Side-chain replacements in a minibinder against a trypanosomatid A/B barrel protein

The target was a stress-response A/B barrel domain-containing protein from Trypanosomatidae, possibly represented by a single domain. Its site comprised helical surfaces and adjoining loops.

Target sequence: MESDKVTPGGESHQKSLNPHTNSVCHCEHLKLKEPLQIGEVRELLKQVRASVPGLIEIHLGENMNICAGKPDATGGSTHALFSRHRNAHYLKIYYTHPARVNLMNKLMSKAERPAAVVDFVNIVSKL

Starting design, a 93-residue minibinder: MKVHKINEDGDVLIVRKGGKIELEPPPDSREELAEKLRKGWKEVFGTDLSDLDLTDDDLRRLNISIVLEYVKNNPEYTSEDLKEVEAQRIDFR

Co-folded model of the target and the binder:
């Protein structure tokens, strides 16, 4: 009888979803009261990219509603911040990193509500 | 083995006894550099990185993080010293 506590699986998506051995995505939806100061935000993002170990990519942008339909599926979100990290440990390092804190302090100073946050491993990705 | 450079000459930012920040050539051994940076990280941030497989980009990012945080938290440094460290040339990636 195989262990039934944690099923490692073969090369199935279950095995590929372990956040300690796969890249992890960190997605935040923001509702900001005013536009971003682009030059300042670019510099803050540059510091994040330069300083945070294990960061694969980071993107911040306005919600352009390109595929807008009714009803509004974003709950009024105006911006999104997305990052991908080599594993869950690197995400934890990012989350408390001073460069991320500086960026988030700037963003959240304009926020109408707390960020809506989700962390996930891409179901079909192997990294 | 190559240490990711912070300036054109491949120098590494270090903090010396007495708080001075200097550029110097990296150690010849990547293992020695990684050990120094793991130690500096633990001293500054209090967390252990020994279980992580650090890439060359990670080593560069650790170096920058450690020096910036040390300068930020040390009263011997001015806001101009902090800006000087922040202005160091940094490759994206």
């Amino acid at each position: 009888m195989e262990s039934d506590k944690v099923t490692p699986g073969g090369e199935s998506h279950q095995k590929s979803l372990n956040p300690h051995t796969n890249s992890v995505c960190h997605c935040e939806h923001l509702k900001l009261k005013e536009p971003l100061q682009i030059g300042e935000v670019r510099e803050l993002l540059k510091q994040v990219r330069a300083s945070v170990p294990g960061l694969i990519e980071i993107h911040l942008g306005e919600n352009m509603n390109i595929c807008a339909g009714k009803p509004d599926a974003t709950g009024g979100s105006t911006h999104a911040l997305f990052s991908r990290h080599r594993n869950a440990h690197y995400l934890k390092i990012y989350y408390t990193h001073p460069a991320r804190v500086n960026l988030m302090n700037k963003l959240m100073s304009k926020a109408e509500r707390p960020a809506a946050v989700v962390d996930f491993v891409n179901i079909v990705s192997k990294l | 083995m190559k240490v990711h450079k912070i300036n054109e000459d491949g120098d590494v930012l270090i903090v010396r006894k007495g708080g001075k920040i200097e550029l110097e050539p990296p150690p010849d051994s990547r293992e020695e550099l990684a050990e120094k940076l793991r130690k500096g990280w633990k001293e500054v941030f209090g967390t252990d990185l020994s279980d992580l497989d650090l890439t060359d980009d990670d080593l560069r990012r650790l170096n920058i993080s450690i020096v910036l945080e040390y300068v930020k938290n040390n009263p011997e440094y001015t806001s101009e010293d902090l800006k000087e460290v922040e202005a160091q040339r940094i490759d994206f990636r």

On the target, a helical stretch bearing Q47, R49, A50 and S51 led into a loop from V52 to L55, while R86, H89, Y90, I93, H97 and P98 formed another part of the site. The structures described here were predicted, and all effects on binding were computed from them rather than measured. Each candidate was compared with the working design, the best sequence up to that point.

The first candidate carried L62->M in binder helix 2, where leucine rested against target P53. The result was a predicted gain, and M62 was kept. Methionine also lay against P53, and its flexible chain may have fitted the proline ring better, although a backbone hydrogen bond from binder D53 to target R86 was lost.

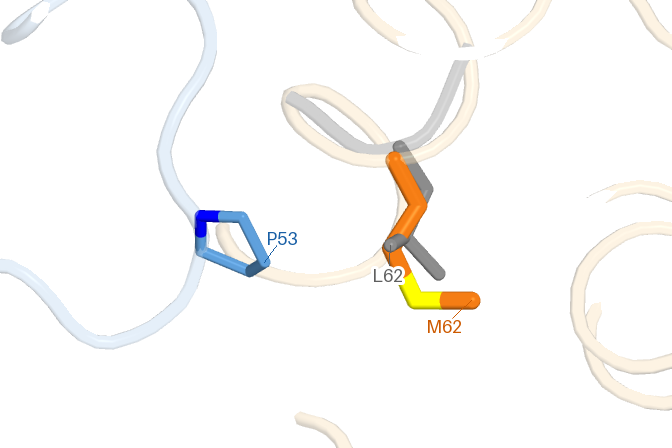
L62->M beside target P53, with the old side chain gray, the new one orange and the target blue. In every panel, a dashed line is a polar contact in that particular model; the text follows the consensus of the predictions, so the two can differ.

The next candidate combined I64->Y in helix 2, where isoleucine touched target S51, with R89->Y in a loop, where arginine touched target Q47. The pair was predicted to stabilize the complex and entered the working design. Both tyrosines packed against target A50, and Y64 hydrogen-bonded to Q47. The rings plausibly covered the target helix more fully, but this comparison could not separate their contributions.

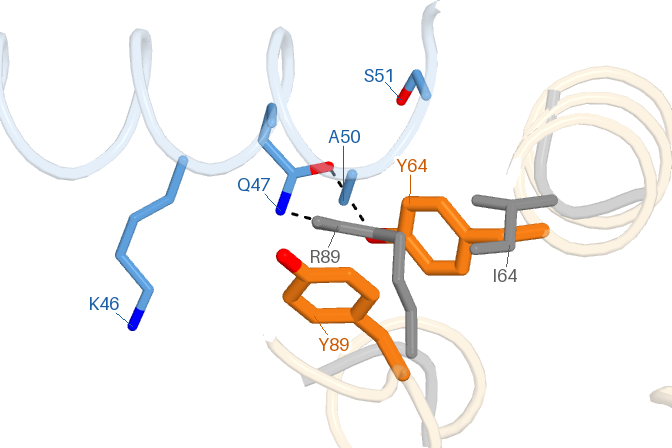
I64->Y and R89->Y with target K46, Q47, A50 and S51.

S65->H replaced a helix 2 serine that touched target S51 and hydrogen-bonded to target H97. A large predicted loss followed, so serine stayed. The binder could no longer be placed with confidence, perhaps because an imidazole ring needs more room than this position offers.

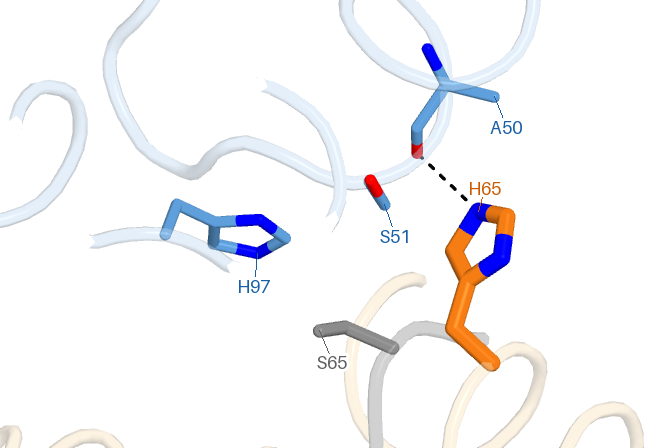
S65->H with target A50, S51 and H97.

L52->Y and R61->Y were made together. Binder loop residue L52 lay against target H89 and Y90, while R61 in helix 2 ran along target A50 to P53 and hydrogen-bonded to the backbone of R49, V52 and L55. The combination was predicted to destabilize the complex greatly and was dropped. No reliable binding arrangement emerged. Tyrosine cannot reproduce arginine's spread of hydrogen-bond donors, a possible cause, but either replacement could have been responsible.

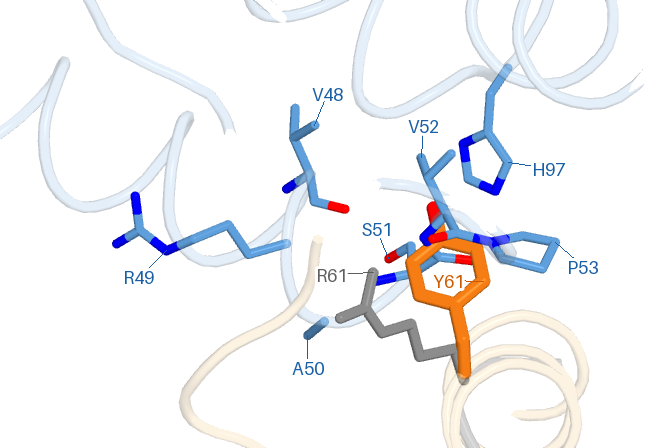
R61->Y, laid onto the earlier design's pose, with target V48 to P53 and H97.

R93->D changed the binder's terminal arginine, which touched the like-charged target R49. Predicted binding was essentially unchanged, and R93 remained. Aspartate made no lasting target contact, so any relief of repulsion may have been offset by lost packing.

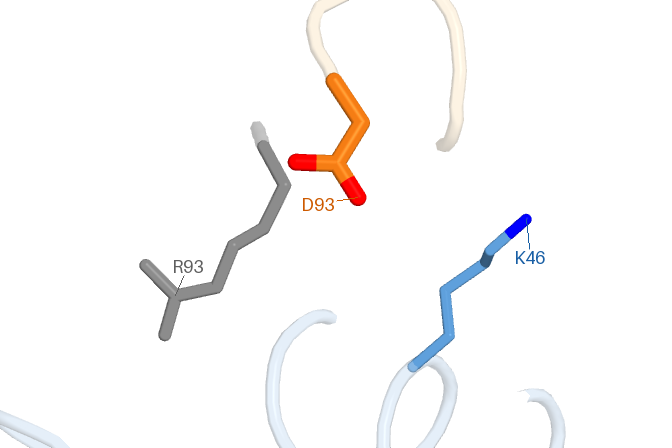
R93->D near target K46, with the old binder laid onto the new pose.

T55->V altered a binder loop threonine that grazed target R86. The replacement was predicted to be neutral and was not retained. Valine, similar in shape but nonpolar, packed against R86, a contact that apparently added little.

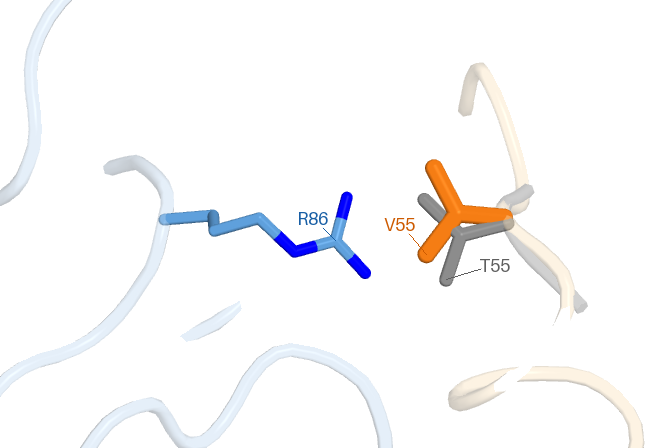
T55->V beside target R86.

Y89->H exchanged the binder loop tyrosine lying on target A50. The prediction hardly moved, leaving Y89 in place. Histidine only brushed A50, while binder Y64 gained contact with target S51, which may have compensated.

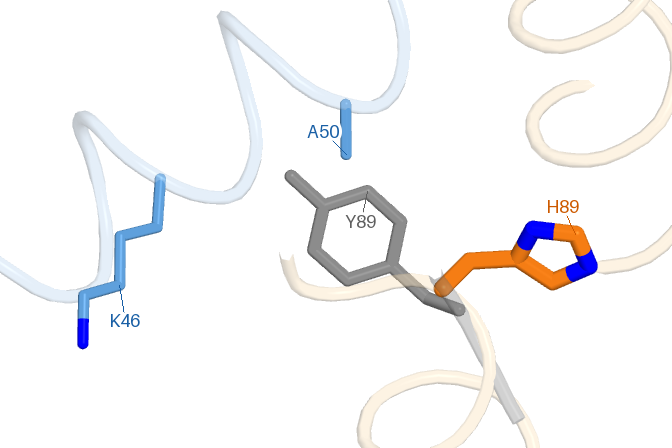
Y89->H with target K46 and A50.

L68->F replaced a helix 2 leucine that scarcely reached target Q47. This brought a predicted gain, and F68 joined the working design. Phenylalanine packed against Q47, which also gained a hydrogen bond from binder E86. The larger ring probably closed a gap beside the glutamine.

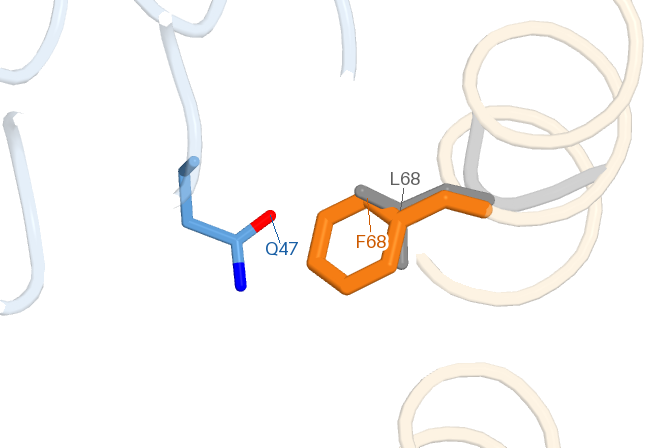
L68->F beside target Q47.

Y64->M changed the helix 2 tyrosine that hydrogen-bonded to target Q47 and covered A50. The predicted loss was large, and tyrosine was retained. Methionine made only glancing contact with Q47, A50 and S51, and binder S65 and Y89 lost their packing against S51 and A50, respectively. A flexible chain seemed a poor substitute for a broad, rigid ring here.

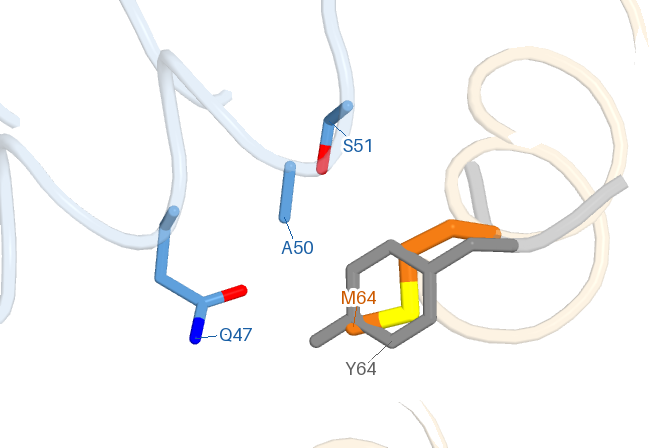
Y64->M with target Q47, A50 and S51.

K72->S shortened a helix 2 lysine in marginal contact with target N102. No appreciable change was predicted, so K72 stayed. Serine had no persistent partner on the target, suggesting that the position was peripheral.

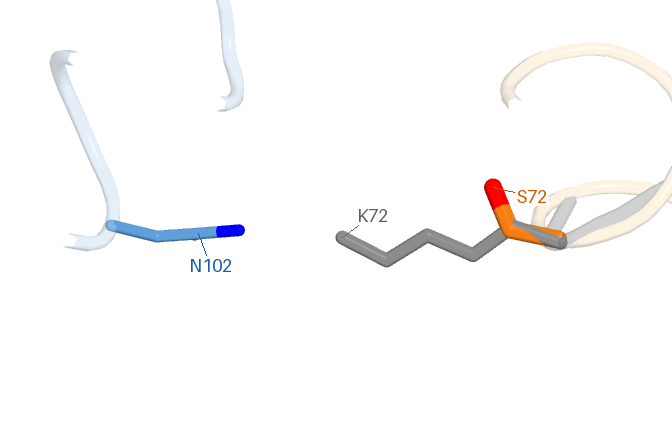
K72->S near target N102.

D58->A replaced a helix 2 aspartate that formed a salt bridge with target R86, hydrogen-bonded to Y90 and the G54 backbone, and touched P53 and Y90. It was predicted to destabilize the complex severely and was discarded. The binder's placement became uncertain, probably because a methyl group can supply neither the charge nor the hydrogen bonds.

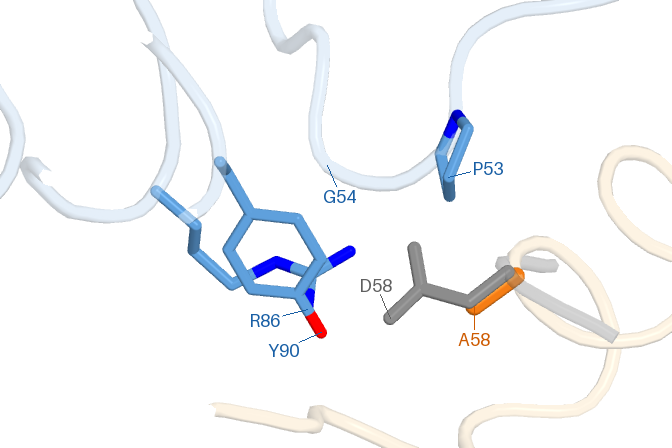
D58->A, laid onto the earlier design's pose, with target P53, G54, R86 and Y90.

Y89->R put the starting residue back where the binder's tyrosine contacted target A50. It was predicted to stabilize the complex and was carried forward. Arginine formed a salt bridge with target E43, hydrogen-bonded to Q47 and lay against K46 and A50. These contacts apparently outweighed the nearby positive charge of K46. Elsewhere, binder D53 gained backbone hydrogen bonds to target R86 and Y90, while binder R61 lost its bonds to target V52 and L55. The result suggested that I64->Y had driven the earlier paired gain, though F68 had been added since.

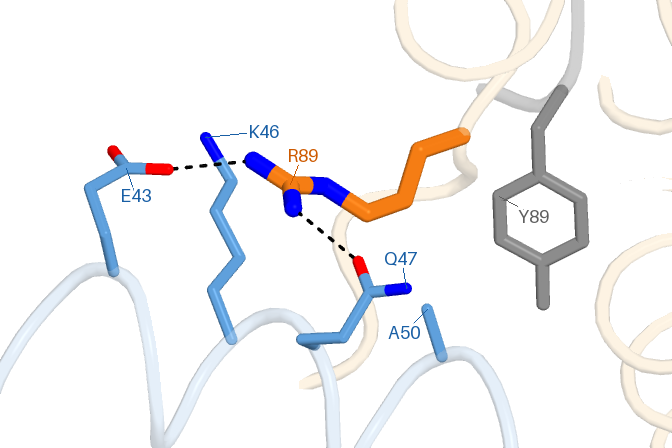
Y89->R with target E43, K46, Q47 and A50.

D58->Q placed an amide where the binder's aspartate engaged target P53, G54, R86 and Y90. The outcome was a large predicted loss, and D58 remained. The complex could not be modelled confidently. Glutamine can form hydrogen bonds but is longer and uncharged, so, taken with alanine, it pointed to a need for aspartate's charge, its short reach, or both.

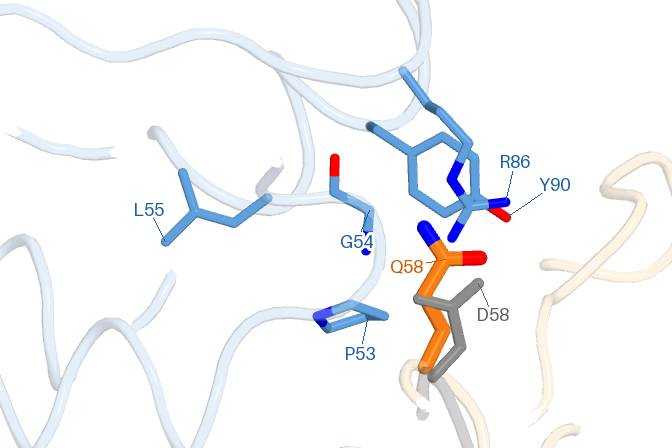
D58->Q, laid onto the earlier design's pose, with target P53, G54, L55, R86 and Y90.

Y64->V exchanged the binder tyrosine that now packed against target Q47 and A50 while hydrogen-bonding to Q47. Strong destabilization was predicted, and the working design stood. Valine merely skimmed A50 and S51, and binder S65 again lost its packing against S51. The short, branched side chain probably covered too little surface, and it is also less suited to a helix.

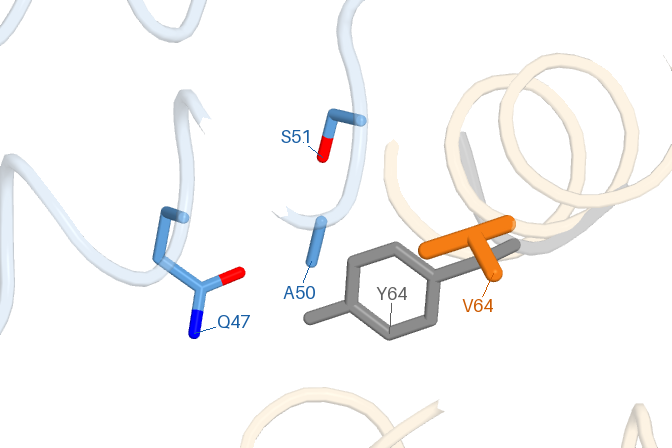
Y64->V with target Q47, A50 and S51.

L52->S changed the binder loop leucine resting on target H89 and Y90. Predicted binding stayed about level, and leucine was kept. Serine touched only Y90, but the backbone of binder D48 gained a hydrogen bond to H89 and binder L54 settled against Y90. These neighbours may have made up for the smaller side chain.

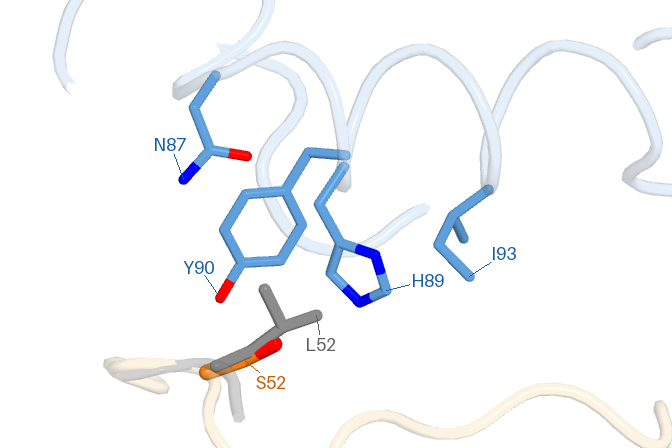
L52->S with target N87, H89, Y90 and I93.

Y64->F removed the hydroxyl from the binder tyrosine that hydrogen-bonded to target Q47 and lay over Q47 and A50. Neither a gain nor a loss was predicted, so Y64 stayed. Phenylalanine preserved the packing without the hydrogen bond. Set beside methionine and valine, this implied that the aromatic ring mattered more than the hydroxyl.

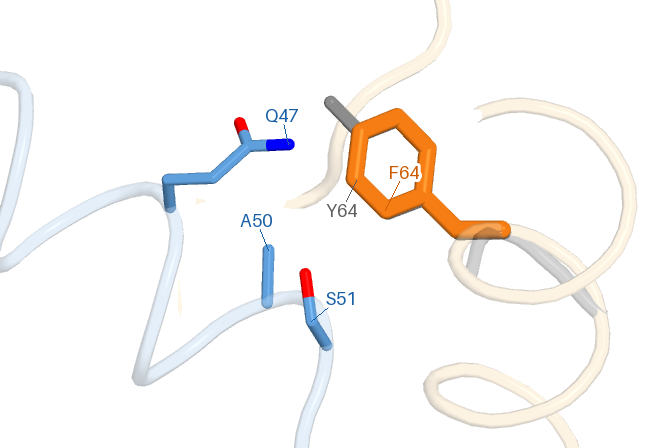
Y64->F with target Q47, A50 and S51.

The best design overall carried L62->M, I64->Y and L68->F, with position 89 back at its original arginine. It showed a large predicted gain over the start and a confidently modelled interface.

Final sequence: MKVHKINEDGDVLIVRKGGKIELEPPPDSREELAEKLRKGWKEVFGTDLSDLDLTDDDLRRMNYSIVFEYVKNNPEYTSEDLKEVEAQRIDFR

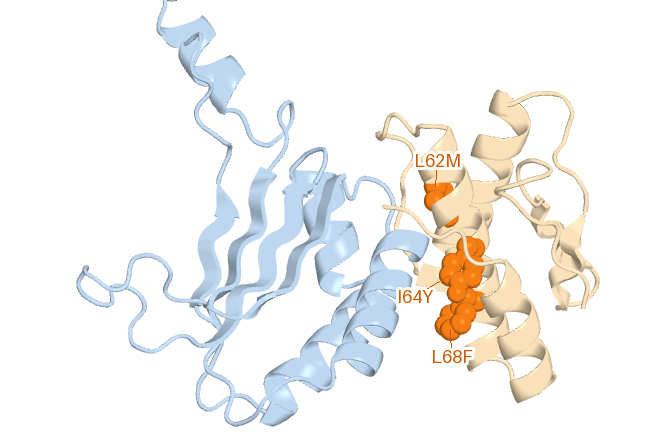
The final complex, with the target pale blue, the binder pale orange and side chains differing from the start as orange spheres.

The predictions favored an interface carried mainly by binder helix 2. They called for aspartate at 58 to engage target G54, R86 and Y90, and for tyrosine or phenylalanine at 64 to cover target Q47 and A50. Methionine at 62 against target P53 and phenylalanine at 68 against Q47 were each preferred to leucine, and a small serine suited 65 beside target S51 and H97. Arginine at 61, bonded to the target backbone, appeared worth preserving, although it was never replaced alone. Outside the helix, arginine at 89 was favored near target E43, whereas binder positions 55, 72 and 93 were indifferent to the replacements tried and 52 tolerated serine. The predictions argued against alanine or glutamine at 58, methionine or valine at 64, histidine at 65, and tyrosines at 52 and 61 together.